# Reading a minibinder interface, one mutation at a time

How can a small helical protein grip a surface where acidic side chains lie among exposed hydrophobic ones? Covering nonpolar groups is generally favorable, but covering a charge strips away its water, a cost that a suitable partner must repay. This site, on a winged helix-like DNA-binding domain superfamily protein from Mycosphaerellaceae, poses both problems together.

Target sequence: MDARIDRDAQLKQLGSQSRLPTQTWYEWFWGIKTKGGPARAIDAATSESLRTAFIQMLDQTEPPAVFKPSEVATQLKQSQLADLGYEKWEEALPAVYHLAFEYREIGEAVILRKGKLLPEDASIEDLDGPIKIGRASS

Starting binder, 78 residues: DMEEVDRRLKELEELAEKYNDSKIKHLVLSFKVRVKYIKRIIEESGSPEVAREKIEALERFGRRVAAKVMRRIARLLQ

Predicted complex (target, then binder):
């Protein structure tokens, strides 16, 4: 089983070093790929078009099947991406991650990491790699 | 029924406006978008049984959202 990195210790390490030997996947994902960072992704997650795409994917994905965040982001048309201020669907991925955590919190989705359910107390900042999303069983 | 769902959504939207809180707005938006989506599905299906099933699920979802909103409000007031 892979060693897990304490997020607090990792953040202190990043702040105290002149070079960053390792980053959390979340920090890499937000800090390198998007200029607006988490705030822009949180704002993009208010998009009704993105939310509709997300819940459509939840509805059509019968448990125990799962889908990737990219399968949601790629449903956006170019005009919808432009309305969010995006040029490419990849830029919408952080917003889809936020929606996944939001819908998990309200009991509509489950999140998997490496084939296992993400711990209930794990936040988006705790991620160390890509997720899969499934519809919660009612 | 759908009238109950619509009433709850309106009440939650009013709370989102009152507190002007990002978390509350996102929770209410989750419910709003689900309501719009389900209404479309019901209309397209034309099936009374599909409508009943979807409305019941939507009522449960709305109650979960309302509980989260009220918990958030309690934290904001502390």
């Amino acid at each position: 089983m892979d060693a897990r990195i304490d997020r607090d210790a990792q953040l202190k390490q990043l702040g105290s070093q002149s070079r960053l030997p390792t980053q959390t996947w979340y920090e890499w994902f937000w800090g390198i790929k998007t200029k607006g960072g988490p705030a822009r992704a949180i704002d993009a997650a208010t998009s009704e078009s993105l939310r509709t795409a997300f819940i459509q994917m939840l509805d059509q994905t019968e448990p125990p099947a799962v889908f990737k965040p990219s399968e949601v982001a790629t449903q956006l048309k170019q005009s919808q991406l432009a309305d969010l201020g995006y040029e490419k669907w990849e830029e919408a991925l952080p917003a889809v991650y936020h929606l996944a955590f939001e819908y998990r919190e309200i009991g509509e989705a489950v999140i998997l990491r490496k084939g296992k359910l993400l711990p209930e107390d794990a936040s988006i900042e705790d991620l160390d790699g890509p997720i899969k999303i499934g519809r919660a069983s009612s | 029924d759908m009238e109950e769902v619509d009433r709850r959504l309106k009440e939650l939207e009013e709370l989102a406006e009152k507190y002007n809180d990002s978390k509350i707005k996102h929770l209410v938006l989750s419910f709003k978008v689900r309501v719009k989506y389900i209404k479309r599905i019901i209309e397209e299906s034309g099936s009374p049984e599909v409508a009943r099933e979807k409305i019941e699920a939507l009522e449960r979802f709305g109650r979960r959202v309302a509980a989260k909103v009220m918990r958030r409000i309690a934290r904001l007031l502390q």

All structures and outcomes here are computed rather than measured, so each verdict on binding is a prediction drawn from a modelled interface. Each trial mutates the binder and compares it with the reference, the best design so far, beginning with the starting binder.

## 1. R64K

Binder R64, in helix 3, forms a salt bridge with target E108 and a hydrogen bond to the backbone of target I106. What happens with lysine, another positive residue?

Result: The modelled interface improves, and R64K enters the reference. K64 keeps the salt bridge and bonds to the backbone of target G107 instead, so lysine may fit this loop better. Elsewhere, binder L27 gains contact with target I106 and binder R34 pairs with target D59, while binder H26 and Y37 lose hydrogen bonds.

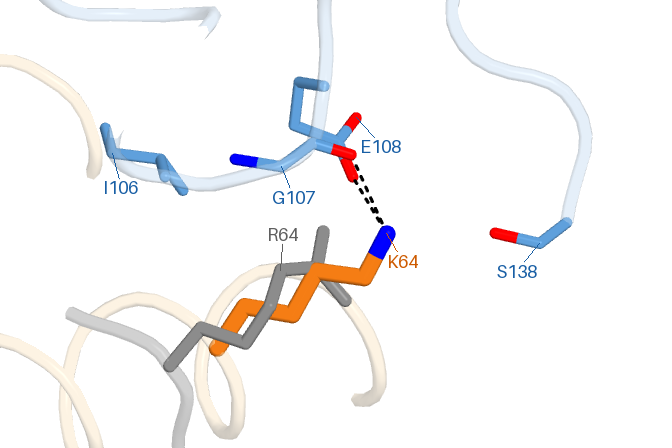
R64K near target I106, G107 and E108, with the old side chain gray, the new one orange and target residues blue. In every panel, a dashed line is a polar contact in that particular model; only those that persist from model to model count as bonds in the text.

## 2. V33H

Binder V33, in helix 2, rests against target E48 and R51. How does a larger, more polar histidine fare?

Result: The mutation is predicted to impair binding, so V33 stays. H33 adds contacts with target T52 and I55, including a hydrogen bond to T52, but binder R34 loses its salt bridge to target E108. Accommodating the ring may cost more than the new contacts return.

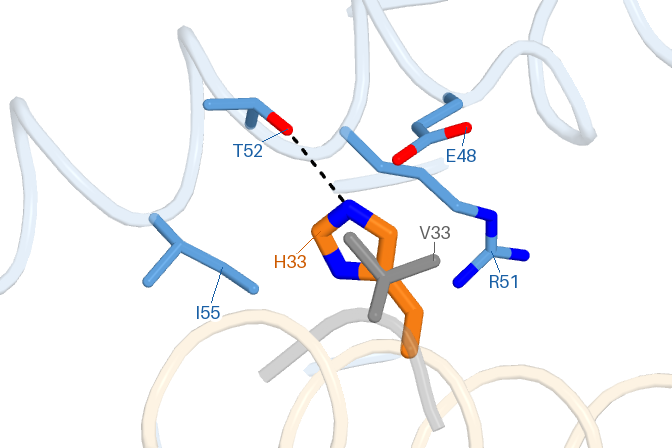
V33H beside target E48, R51, T52 and I55.

## 3. V33T

Threonine resembles valine in shape, with a hydroxyl replacing one methyl. Can it stand in for binder V33 against target E48 and R51?

Result: The modelled interface deteriorates sharply. T33 touches target R51 and I55 but leaves E48. Together with histidine, this suggests that the position prefers a nonpolar side chain, perhaps because it meets the carbon stems of its charged neighbors.

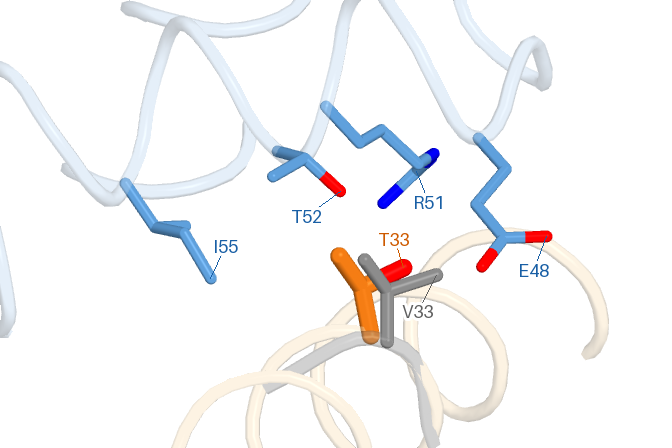
V33T among target E48, R51, T52 and I55.

## 4. L29I

Binder L29, in helix 2, lies against target T46 and R51. Does changing to its isomer, isoleucine, matter?

Result: Predicted binding is impaired, and leucine is kept. I29 retains target R51 but loses T46. Branching nearer the backbone probably leaves it less able to span both.

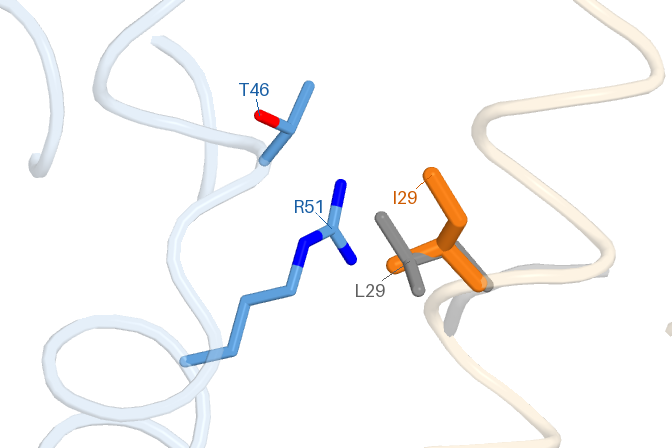
L29I with target T46 and R51.

## 5. S30Y

Binder S30, in helix 2, hydrogen-bonds to target R51 and E102 and touches Y103. What if its hydroxyl is carried on a tyrosine ring?

Result: This is predicted to impair binding severely. The variant cannot be placed reliably, so its contacts are unknown. A plausible explanation is that the ring overfills a space suited to serine.

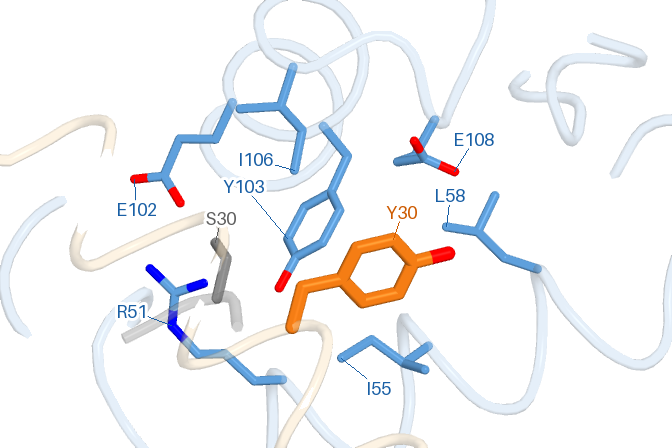
S30Y amid target residues including R51, E102, Y103 and I106.

## 6. H26D

In the reference, binder H26 in helix 2 only grazes target I42, T46, R51 and E102. How does aspartate behave here?

Result: The modelled interface deteriorates greatly, and no dependable arrangement emerges. Repulsion from target E102 or loss of the ring could contribute, but there are no reliable contacts to check either idea against.

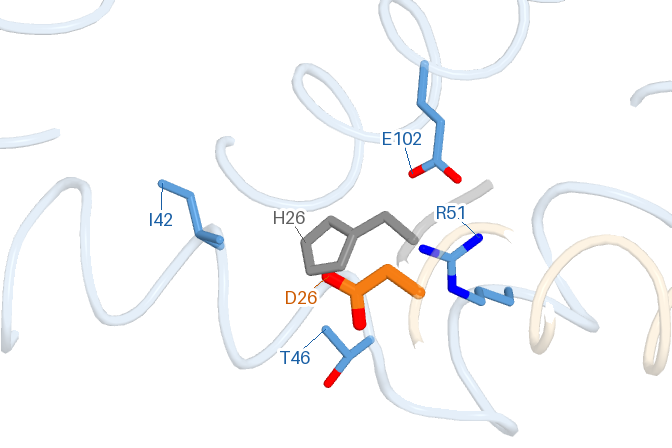
H26D near target I42, T46, R51 and E102.

## 7. I38L

Binder I38, in helix 2, makes only marginal contact with target D59. What follows from replacing it with leucine?

Result: Binding is predicted to be much impaired, so the reference is unchanged. The variant's position on the target is uncertain, and isoleucine's faint contact does not explain so large an effect.

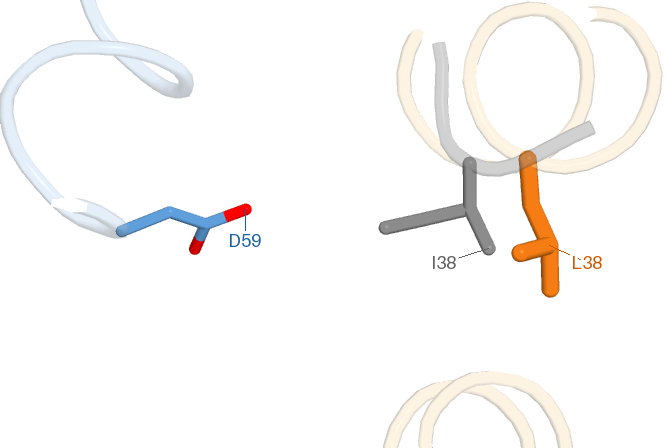
I38L laid onto the earlier design's pose, beside target D59.

## 8. K36N

Binder K36, in helix 2, lies along target E48 and forms a salt bridge with it. Can a shorter, neutral asparagine serve?

Result: A large deterioration of the modelled interface follows. N36 scarcely reaches target E48, and the bridge from binder R34 to target D59 also disappears. Losing both charge and reach is the likely cause.

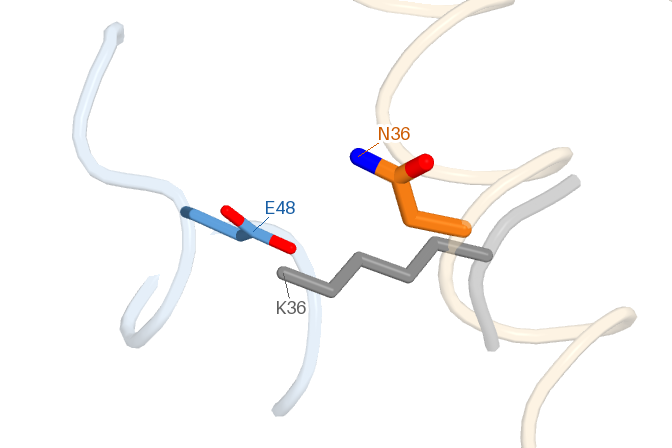
K36N opposite target E48.

## 9. E4Y

Binder E4 sits in helix 1 and has no lasting contact with the target. Does tyrosine there make a difference?

Result: The modelled interface deteriorates. Y4 makes no lasting contact either, though interactions shift elsewhere: binder H26 gains hydrogen bonds, while binder F61, K64 and V65 lose contacts. Any effect is presumably indirect.

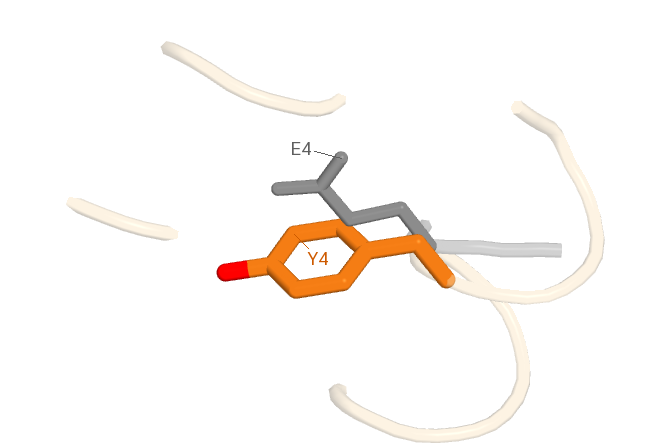
E4Y, with no target residue near enough to be drawn.

## 10. K68A

Binder K68, in helix 3, just brushes target E105 and I106 in the reference. What happens when it is trimmed to alanine?

Result: The modelled interface improves greatly, and K68A joins R64K in the reference. A68 remains in only light contact, but binder R71 now hydrogen-bonds to the backbone of target E105, and binder H26 settles against target I42. Removing a long, poorly engaged side chain may let the binder seat better, and alanine also favors helices.

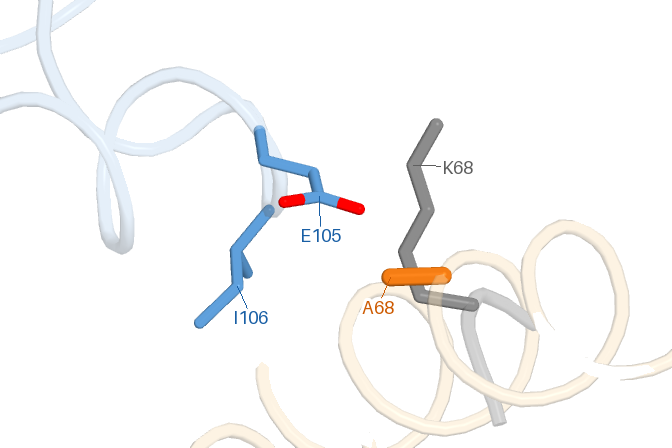
K68A beside target E105 and I106.

## 11. L27V

Binder L27, in helix 2, makes hydrophobic contact with target I106. How does the smaller valine compare?

Result: It is predicted to impair binding, and L27 remains. V27 still meets target I106, but binder H26 loses its packing against target I42. The shorter side chain may subtly change how helix 2 sits.

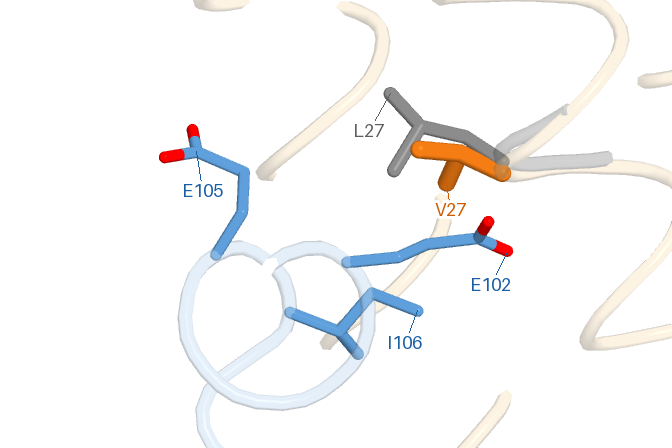
L27V near target E102, E105 and I106.

## 12. S30D

Binder S30 hydrogen-bonds to both positive R51 and negative E102 on the target. What does aspartate do between them?

Result: The modelled interface deteriorates markedly. D30 forms a salt bridge with target R51 and touches Y103 and I106, but its charge lies close to E102. Repulsion probably outweighs the new pairing, whereas a small neutral hydroxyl can satisfy both neighbors.

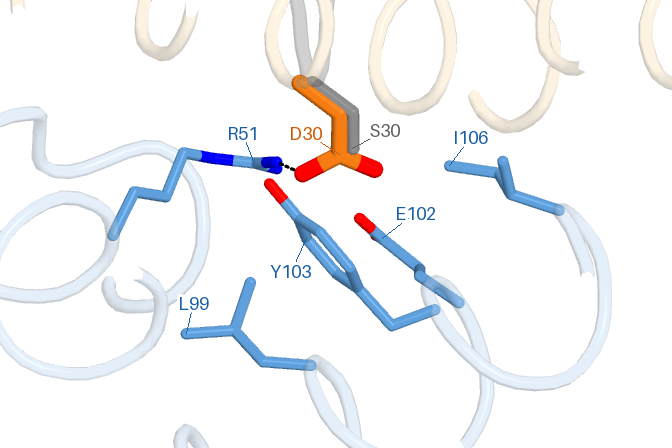
S30D among target R51, L99, E102, Y103 and I106.

## 13. L27E

Binder L27 presents a nonpolar surface to target I106. What if glutamate takes its place?

Result: Predicted binding is strongly impaired. E27 keeps contact with target I106 but brings a negative charge close to target E105. Repulsion, plus the cost of partly burying an acid, likely accounts for the loss.

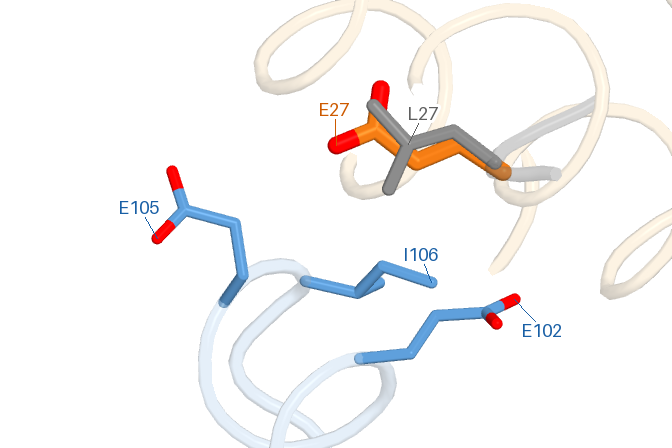
L27E with target E102, E105 and I106.

## 14. K36R

Binder K36 both touches target E48 and pairs with its charge. How does arginine handle that role?

Result: The modelled interface is essentially unchanged, and the reference keeps lysine. R36 preserves the packing and the salt bridge. Set beside K36N, this suggests that a long positive side chain matters more than which one is used.

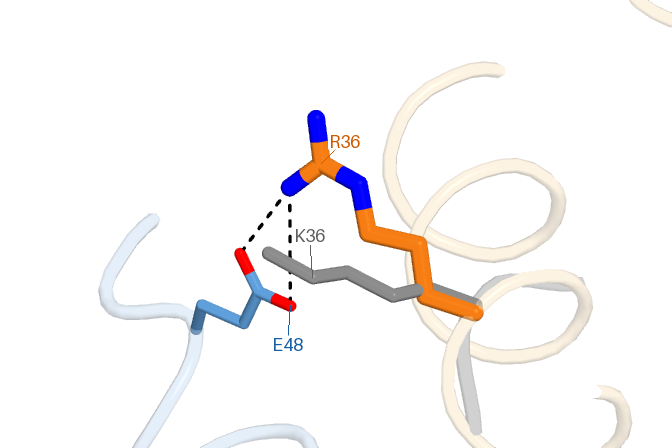
K36R opposite target E48.

## 15. V65W

Binder V65, in helix 3, sits against target I106. What does tryptophan's much larger surface bring?

Result: The mutation is predicted to impair binding greatly. W65 touches target Y103, I106 and E108, but binder F61 loses target Y103, and binder H26 and K36 lose packing too. The bulky ring may win its contacts by displacing others.

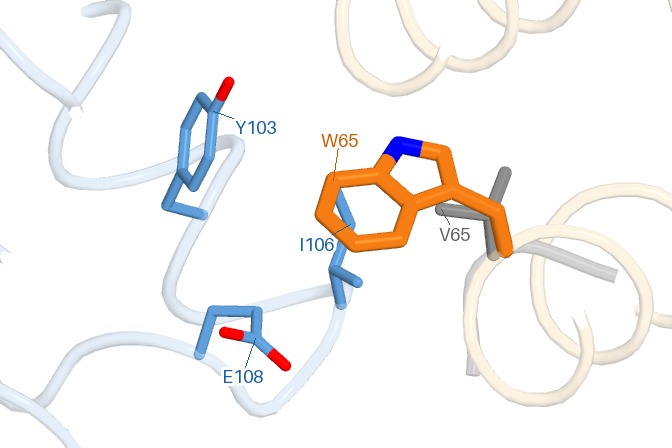
V65W beside target Y103, I106 and E108.

## 16. I38Y

In the current reference, binder I38 has no persistent target contact. What happens with tyrosine at this helix 2 position?

Result: Binding is predicted to improve, and I38Y is carried into the reference. Y38 rests against target D59 and hydrogen-bonds to it. Tyrosine offers reach and a hydrogen-bond donor that both isoleucine and leucine lack, which probably explains the gain.

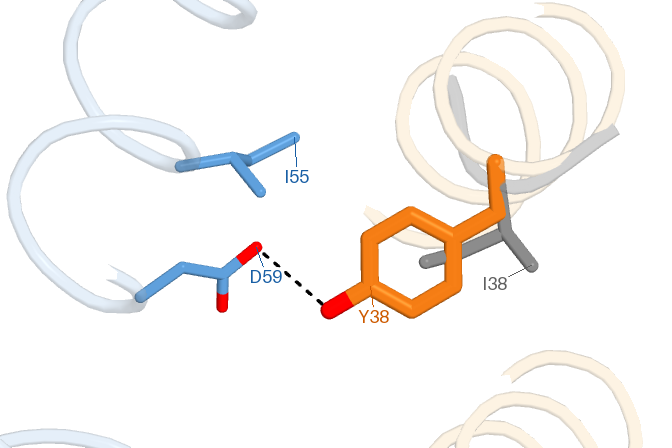
I38Y near target I55 and D59.

## 17. K23E

Binder K23, in helix 2, forms a salt bridge with target E105. What does reversing its charge do?

Result: Predicted binding stays about level, and K23 is retained. E23 lies near the like charge of target E105, but binder R71 now forms a salt bridge with that residue, which may compensate.

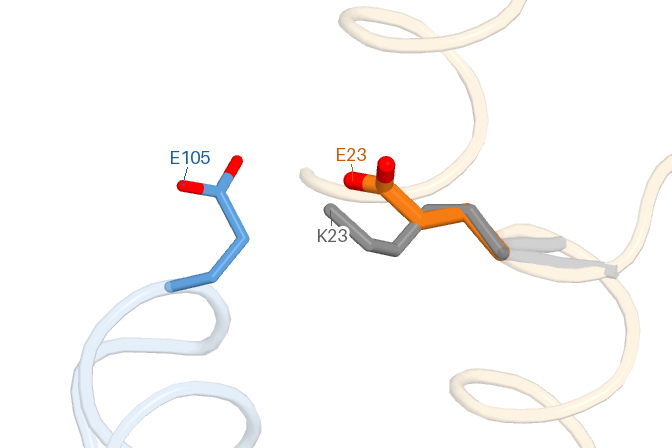
K23E next to target E105.

## 18. L27V

Binder L27 still contacts target I106, but the reference now includes Y38. How does valine fare in this setting?

Result: The modelled interface holds roughly steady, and leucine stays. V27 keeps contact with target I106, while binder R71 replaces K23 as the salt-bridge partner of target E105. The contrast with trial 11 suggests that this mutation's cost depends on the surrounding design.

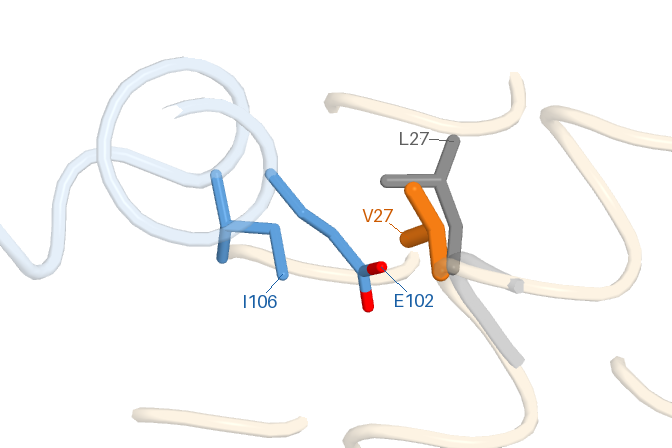
L27V with target E102 and I106.

## What this target asks of a binder

The best design overall carries R64K, K68A and I38Y. Its modelled interface is greatly improved over the start and is predicted with confidence.

Final sequence: DMEEVDRRLKELEELAEKYNDSKIKHLVLSFKVRVKYYKRIIEESGSPEVAREKIEALERFGRKVAAAVMRRIARLLQ

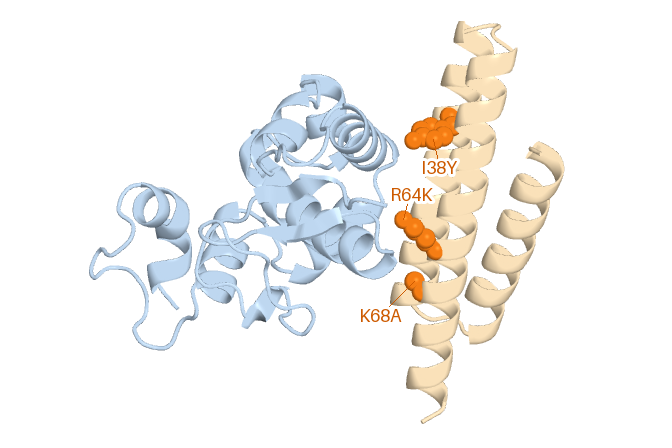
The whole final complex, with the target pale blue, the binder pale orange and side chains that differ from the start as orange spheres.

Along binder helix 2, the predictions favor a small, neutral hydrogen-bonding residue at position 30, where serine links target R51 and E102. Around it they favor nonpolar side chains: binder L27 against target I106, L29 across target T46 and R51, and V33 against target E48 and R51. Binder H26 covers target I42 and T46.

Farther along that helix, they favor lysine or arginine at position 36 for target E48, and tyrosine at 38 for target D59. Binder R34 bridges target D59 and E108, and binder Y37 lies over target T52, I55 and Q56, though neither position is varied here.

On helix 3, the predictions favor lysine at 64 for the target's G107 and E108 loop, compact valine at 65 against target I106, and alanine at 68. Binder F61, also untested, covers target Y103, I106 and E108. Binder K23, R71 and R75 all engage target E105, and the K23 salt bridge appears dispensable.

The predictions disfavor acids at binder positions 26, 27 and 30, large rings at 30 and 65, polar replacements at 33 and a short neutral residue at 36. They also caution against treating leucine and isoleucine as interchangeable at 29 or 38, and against valuing a new contact without checking what is lost around it.